An arginine on a helix of the target, a pyridoxamine 5'-phosphate oxidase family protein, stood out in a site built largely from loops and strands. Against this site, a 75-residue minibinder was edited by a script, each variant being compared with the baseline, the best design up to that point. All structures and binding outcomes here came from computational prediction and are best read as plausible estimates, since nothing was measured.

Target sequence: MNELAKEILDTVEVGALATVNADRTPLVTPLHFARLDDSIIWISEPTARHSVNAFRSGKAEFVVWDDKKRAVFLKTNVAEVSESEKEAAMAAYKKKLPSFMPRCQNPQLYVAPIGKLDEKTTTGNWLHFIA

Starting binder sequence: SDEDWALKNIYEAKVKILKVDEKDEKEVKELYDFMRSVLRKAPPAFKDLFAKAAKAKDIEEMFDLLSDYQEAMNF

Modelled complex:
């Protein structure tokens, strides 16, 4: 995976997830996240608006950027982390975010693939990926 | 804590909203009755939130109001 993308994704703690409401209006949700291999993962509830939205549409976009105006954009989808990968996902989350845990009544791990760098839309340090 | 109580009731309300048949007047009425019950029991710091939720024009607005608060608490 691209070296700059790894640096941004492993350093910046919060990104913004864009999803589409049932009435086709936009919703943006800031999320604490971590990287696991070629995916990003986070903890939310299945009742969260962004969870409901992403599973209904099958599509999401995610952006994270640092204080040097370097950015990673993902056109992606959202799934629940598989049972076999939950331990690794939680370990990655806690390693990156040792002082943060969302206050969920019904916590669930979610995953979105990073995909491949799209050279057509990538400009300099603004990296676009399509899953 | 009062925040834990509030977050629990927000979650419960959101589950009920996602399960409600919005065309079933009895189910919608029961949901609003639940919200008014939550409002009645709410600690002072959360009365405003649950009052707005109980007065929501529809279940979508109710869901959004509850979600806004829950998401702020989780950030």
């Amino acid at each position: 995976m691209n070296e700059l993308a790894k640096e941004i994704l492993d350093t910046v703690e919060v990104g913004a997830l864009a999803t589409v409401n049932a009435d086709r209006t936009p919703l943006v949700t800031p999320l604490h996240f971590a990287r696991l291999d070629d995916s990003i993962i986070w903890i939310s509830e299945p009742t969260a608006r962004h969870s409901v939205n992403a599973f209904r549409s099958g599509k999401a976009e995610f952006v994270v950027w640092d204080d040097k105006k370097r950015a990673v954009f993902l056109k992606t989808n959202v799934a629940e982390v598989s049972e076999s990968e939950k331990e690794a996902a939680m370990a990655a989350y806690k390693k990156k975010l040792p002082s943060f845990m969302p206050r969920c009544q019904n916590p669930q791990l979610y995953v979105a693939p990073i995909g491949k760098l799209d050279e057509k839309t990538t400009t300099g340090n603004w990296l676009h990926f399509i899953a | 804590s009062d925040e834990d109580w509030a977050l629990k009731n927000i979650y419960e309300a959101k589950v009920k909203i996602l399960k409600v048949d919005e065309k079933d007047e009895k189910e919608v009425k029961e949901l609003y009755d639940f919200m008014r019950s939550v409002l009645r029991k709410a600690p002072p710091a959360f009365k405003d939130l649950f009052a707005k939720a109980a007065k929501a024009k529809d279940i979508e607005e109710m869901f959004d109001l509850l979600s806004d608060y829950q998401e702020a608490m989780n950030f």

That arginine was the target's Arg49. The binder's fourth helix met it with salt bridges from Asp64, Asp68 and Glu71, with Phe63 and Ser67 alongside. The binder's first helix ran from the target's Arg103, past the loops bearing Asn106 and Thr47, to Val52. The binder's terminal Phe75 rested against the target's Val14, Pro30 and His32.

With Phe46Met + Leu65Ile, predicted binding was improved. Neither binder position, in the third and fourth helices respectively, held a lasting contact with the target before or after, and the binder's Glu3 lost its salt bridge to the target's Arg103. The contacts therefore did not explain the gain, though a change in the binder's internal packing was one possibility. Both edits entered the baseline.

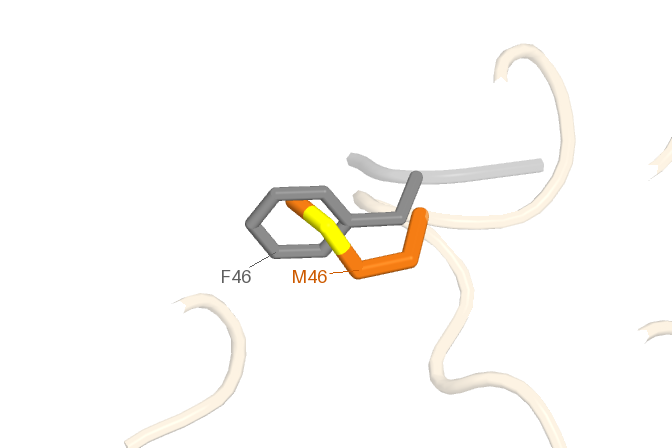
Phe46Met, with no target residue near enough to draw; close-ups show old side chains in gray, new ones in orange and target residues in blue. These views use one predicted model apiece and draw its polar contacts as dashes; the discussion ignores those that don't recur across predictions.

Glu3Asp + Asp4Ala reduced predicted binding. At the start of the binder's first helix, position 3 only grazed the target's Arg103 with either acid. Alanine at position 4 gave up the salt bridge to that arginine and merely brushed the target's Gln105, while the binder's Phe75 lost contact with the target's His32. The missing charge pair was a plausible cause, and the baseline was kept.

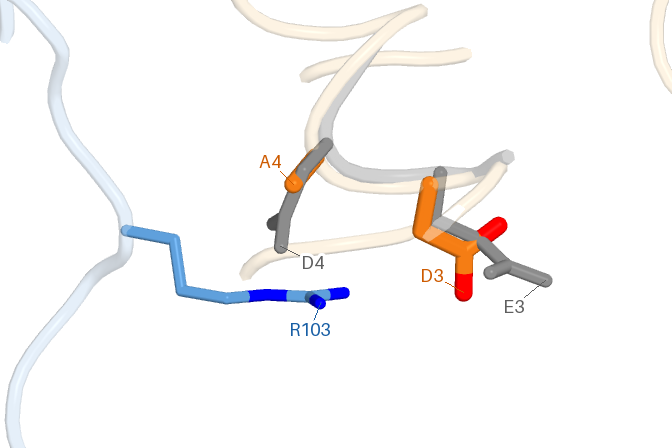
Glu3Asp and Asp4Ala beside the target's Arg103.

Predicted binding was reduced by Glu3Ala + Tyr11Phe. Position 3 remained marginal. The binder's Tyr11, midway along the first helix, had nestled among the target's Glu45, Thr47, Gln105 and Asn106, hydrogen bonding to Asn106. Phenylalanine kept the ring but lost that bond and the Thr47 contact, suggesting that this polar patch favored the hydroxyl. The pair was discarded.

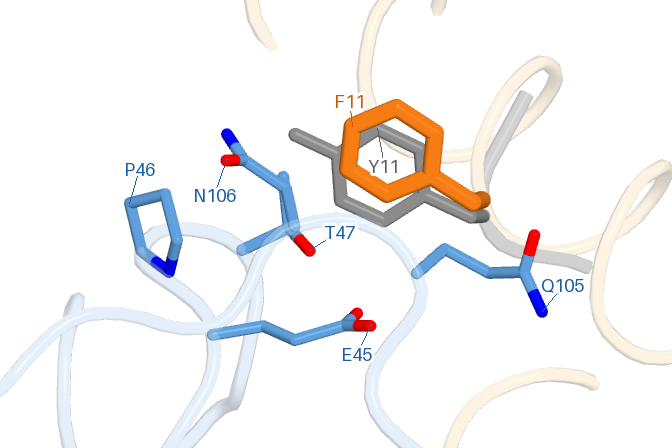
Tyr11Phe among the target's Glu45, Pro46, Thr47, Gln105 and Asn106.

For Lys8Glu + Tyr11Phe, predicted binding was greatly reduced. The binder's Glu8 leaned on the target's Gln105, which lysine had only skimmed. Phe11 reached the target's Pro46 and retained Thr47, but again lacked the hydrogen bond, and the binder's Phe75 slipped from the target's His32. The steeper fall than with Glu3Ala + Tyr11Phe hinted that reversing the charge at position 8 carried its own cost. Neither edit was retained.

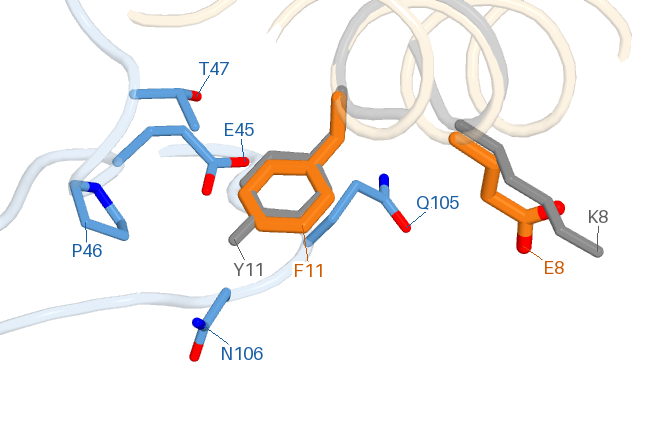
Tyr11Phe and Lys8Glu with the target's Glu45, Pro46, Thr47, Gln105 and Asn106.

Asp64Asn + Asp68Ser left predicted binding essentially unchanged. Both binder aspartates had formed salt bridges with the target's Arg49; afterward Asn64 hydrogen bonded to it and Ser68 scarcely reached it. The binder's Glu71 still supplied an opposing charge, which may have made the other acids dispensable. With no gain, the baseline stood.

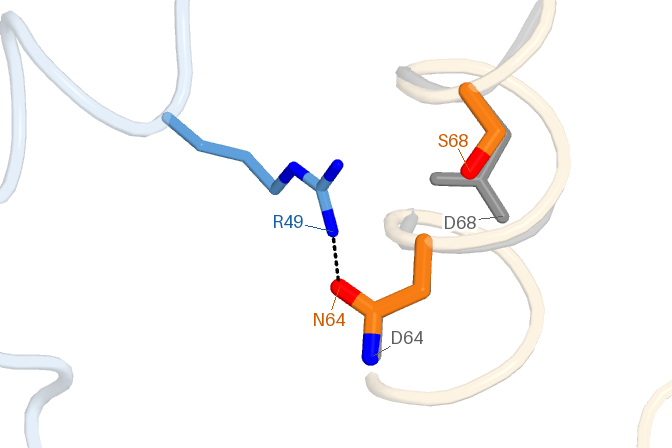
Asp64Asn and Asp68Ser around the target's Arg49.

Tyr11Ala + Asp64Lys gave reduced predicted binding. Of the tyrosine's partners on the target, alanine retained only Gln105, while Lys64 replaced a salt bridge to the target's Arg49 with a glancing contact between positive side chains. The binder's Asn74 also lost its hydrogen bond to the target's Arg103 backbone. New contacts from the binder's Leu7 and Met73, to Gln105 and Arg103 respectively, apparently did not compensate, and the variant was set aside.

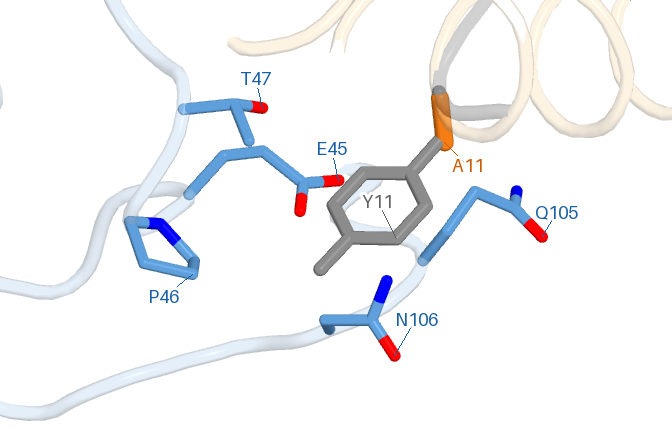
Tyr11Ala facing the target's Glu45, Pro46, Thr47, Gln105 and Asn106.

Under Asp4Gly + Gln70Arg, predicted binding was sharply reduced. Arg70, in the binder's fourth helix, gained a salt bridge to the target's Glu45 and a hydrogen bond to the Arg103 backbone. However, the binder's Asn74 lost its bond to that backbone, Phe75 left the target's His32, and Gly4 could not pair with Arg103. Glycine may also have loosened the first helix. Attractive new contacts did not guarantee a better design, and both edits were dropped.

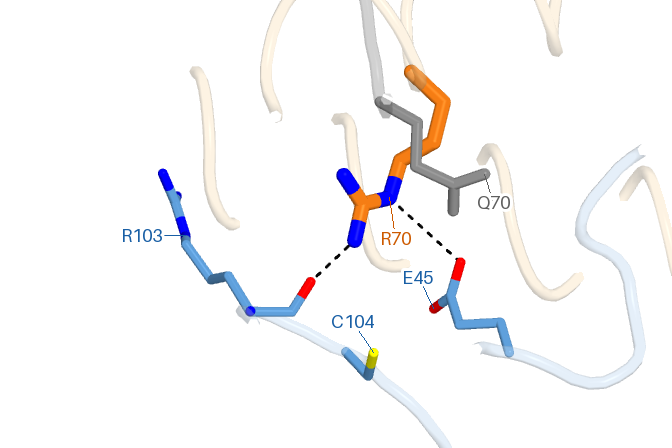
Gln70Arg near the target's Glu45, Arg103 and Cys104.

Gln70Glu + Glu71Asp improved predicted binding. The binder's Asp71 preserved the salt bridge to the target's Arg49 with a shorter side chain, which may have cost less flexibility to hold in place. Glu70 put a negative charge near the target's Glu45, which glutamine had hardly contacted. That would ordinarily be unfavorable, so the contacts offered no clear explanation, and neither edit could be credited alone. Both joined the baseline.

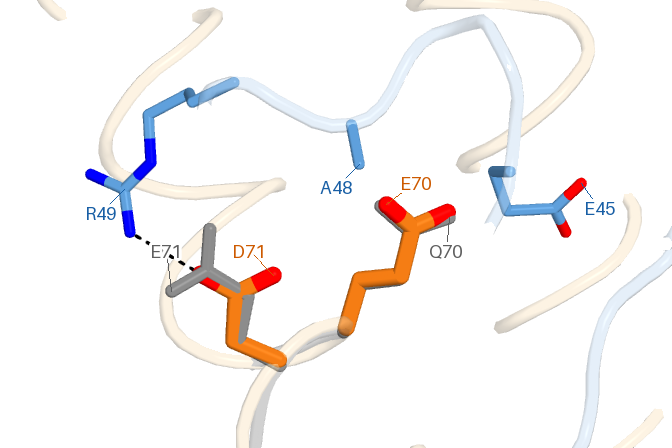
Gln70Glu and Glu71Asp with the target's Glu45, Ala48 and Arg49.

Predicted binding was improved with Phe63Tyr + Asn74Leu. The binder's Tyr63 still lay against the target's Arg49 and added a hydrogen bond to the Thr47 backbone. Near the end of the same helix, Leu74 gave up asparagine's contact with the target's Pro102 and its bond to the Arg103 backbone, settling against Arg103 and Cys104. The added hydroxyl, the more hydrophobic contact or both could have helped. This variant became the baseline.

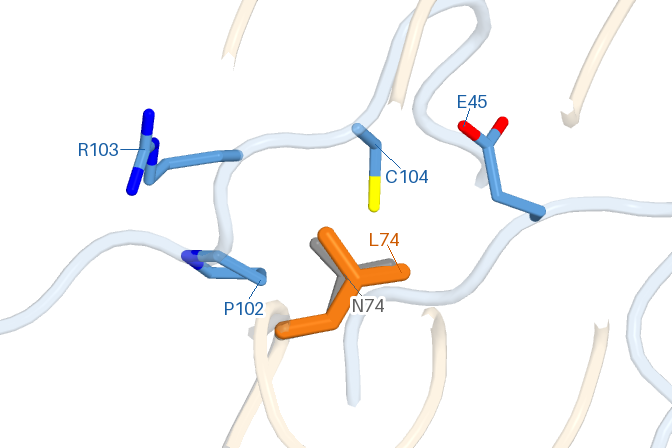
Asn74Leu beside the target's Glu45, Pro102, Arg103 and Cys104.

Leu7Phe + Val15Gly strongly reduced predicted binding. In the binder's first helix, Phe7 rested on the target's Arg103 as leucine had, and position 15 stayed at the fringe of the target's Thr47. The binder's Leu74 lost the target's Cys104, a modest change for so large a fall. Glycine may have destabilized the helix, or the bulkier ring may have shifted the fit. The baseline stayed.

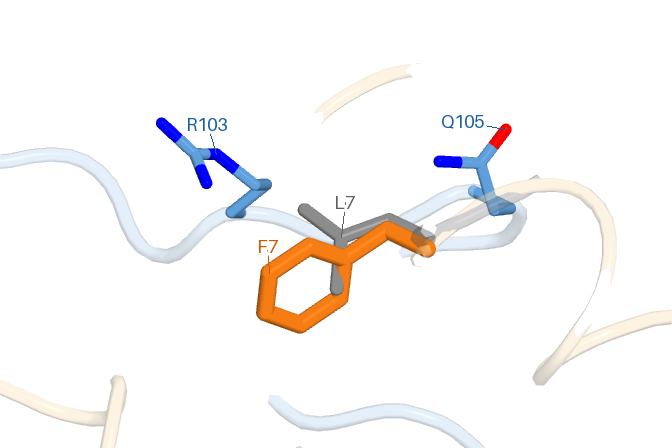
Leu7Phe next to the target's Arg103 and Gln105.

With Ser67Glu + Phe75Val, predicted binding was greatly reduced. The binder could no longer be placed reliably on the target, so no new contacts could be read. Its small Ser67 had sat against the target's Arg49, and its Phe75 had covered the target's Val14, Pro30 and His32. Crowding at the first position or lost hydrophobic cover at the second could have been responsible. The edits were not kept.

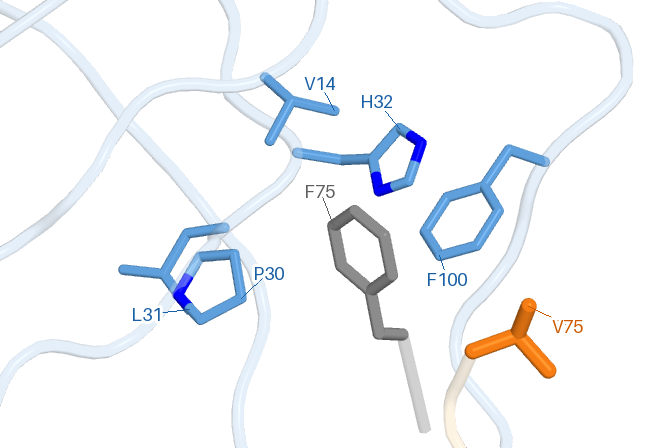
Phe75Val with the target's Val14, Pro30, Leu31, His32 and Phe100.

Lys8Glu + Tyr11Asp left predicted binding much reduced. The binder's Asp11 hydrogen bonded to the target's Thr47 and Asn106, but replaced a ring with a negative charge beside the target's Glu45. Glu8 again leaned on the target's Gln105. The binder's Lys14 lost its bond to the Thr47 backbone, and its Phe75 lost His32. Hydrogen bonding alone seemed unable to substitute for tyrosine, and the baseline held.

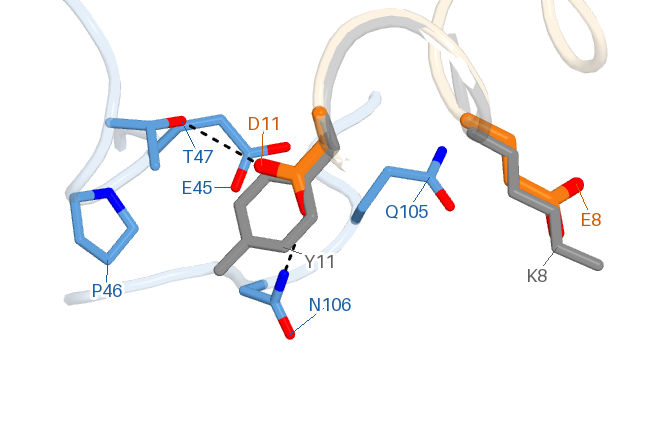
Tyr11Asp and Lys8Glu among the target's Glu45, Pro46, Thr47, Gln105 and Asn106.

Predicted binding was heavily reduced by Ser67Met + Phe75Met, and the complex had no trustworthy arrangement. Methionine is hydrophobic, but lacks the flat ring that the binder's Phe75 had presented to the target's Pro30 and His32. Since position 67 beside the target's Arg49 was again enlarged, the two explanations could not be separated. Neither edit went forward.

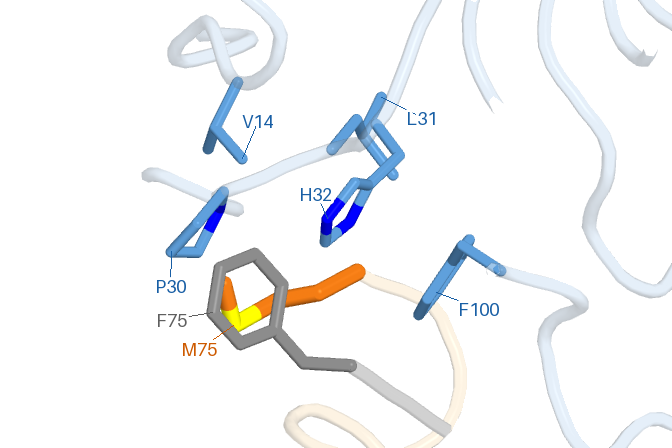
Phe75Met facing the target's Val14, Pro30, Leu31, His32 and Phe100.

For Lys14Arg + Asp71Ser, predicted binding was sharply reduced. The binder's Arg14 still touched the target's Thr47 but lost lysine's hydrogen bond to its backbone. Ser71 let go of the target's Arg49, as did the binder's Ser67 and Asp68, while its Glu60 picked up a salt bridge there. The binder's Leu74 also left the target's Cys104. This rearrangement suggested that the acid at position 71 helped position the arginine, although the Lys14Arg edit could have contributed. The baseline was retained.

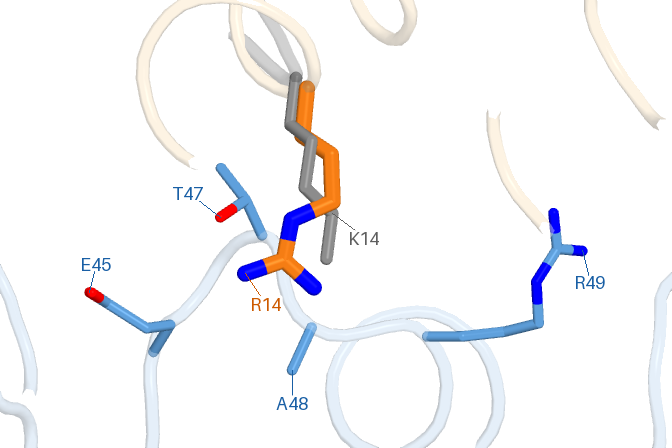
Lys14Arg near the target's Glu45, Thr47, Ala48 and Arg49.

Leu18Lys + Phe75Arg greatly reduced predicted binding. The binder's Leu18 had rested on the target's Thr47 and Val52, whereas lysine found no stable partner, and Arg75 kept only the target's Pro30. The binder's Tyr63 lost its bond to the Thr47 backbone, while its Ser1 gained a hydrogen bond to the target's Arg103 and its Leu74 reached Glu45. Both edits put charges on largely nonpolar patches, a likely reason for the fall, and both were discarded.

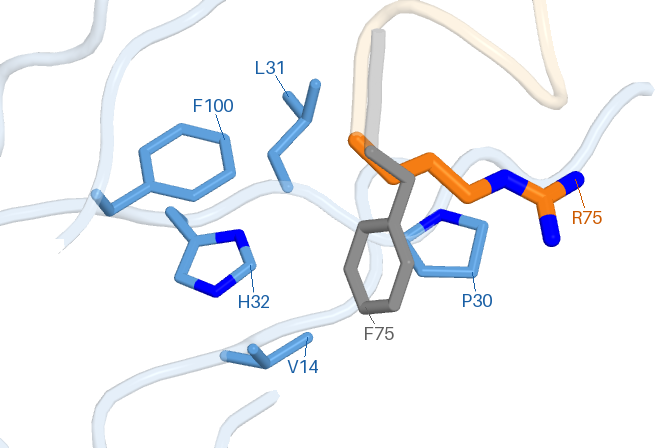
Phe75Arg with the target's Val14, Pro30, Leu31, His32 and Phe100.

With Tyr11Asp + Glu60Thr, predicted binding was reduced. The binder's Asp11 kept a hydrogen bond to the target's Asn106 and contact with Gln105, but sat near the negative Glu45, and the binder's Lys14 again lost its bond to the Thr47 backbone. Thr60 removed a possible repulsion with the target's Asp23 without forming a contact. Any relief was apparently outweighed by losing the tyrosine, so the baseline remained.

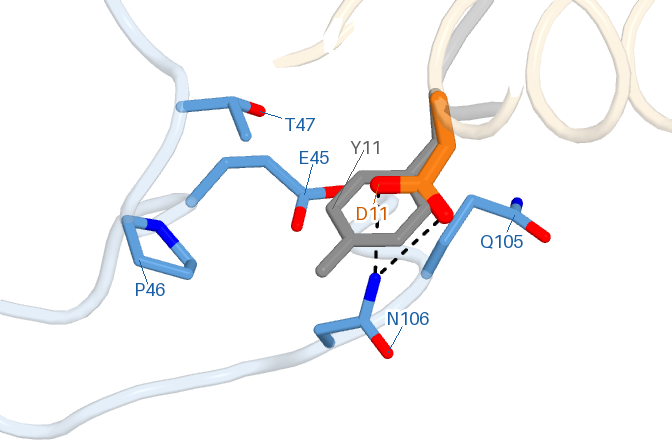
Tyr11Asp beside the target's Glu45, Pro46, Thr47, Gln105 and Asn106.

The best design carried Phe46Met + Phe63Tyr + Leu65Ile + Gln70Glu + Glu71Asp + Asn74Leu. Its predicted binding was greatly improved over the start, and its interface was modelled with confidence.

Final binder sequence: SDEDWALKNIYEAKVKILKVDEKDEKEVKELYDFMRSVLRKAPPAMKDLFAKAAKAKDIEEMYDILSDYEDAMLF

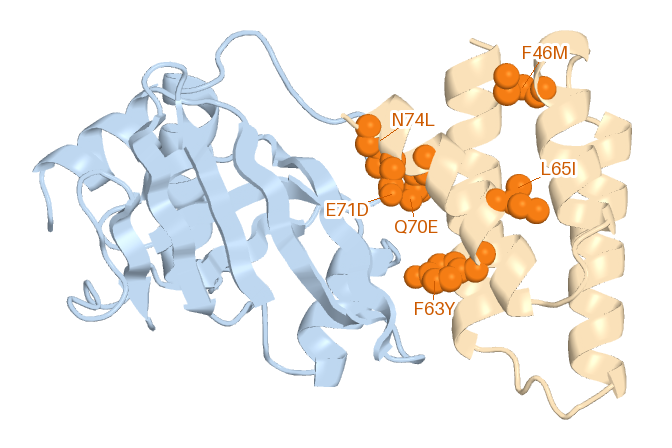
The final complex, with the target in pale blue, the binder in pale orange and side chains that differ from the start as orange spheres.

Because edits always came in pairs, the lessons for single positions remained inferences. Around the target's Arg49, the predictions favored an acid at binder position 71, a small serine at 67 and a tyrosine at 63 that also reached the Thr47 backbone; the acids at 64 and 68 could give way to neutral polar residues. Along the binder's first helix, they favored Asp4 and Leu7 against the target's Arg103, Tyr11 with both ring and hydroxyl by Asn106, Lys14 bonding to the Thr47 backbone, and hydrophobic Leu18 over Val52. At the binder's end, they favored Leu74 by the target's Cys104 and aromatic Phe75 over Val14, Pro30 and His32.

The predictions disfavored variants with glycine in the first helix, glutamate at binder position 8, larger side chains at 67, positive charges at 18 and 75, or any tested replacement of Tyr11 or Phe75. They also cautioned against judging by charge pairing alone, since the variant with arginine at 70, opposite the target's Glu45, fared far worse than its baseline, while the one with glutamate there fared better.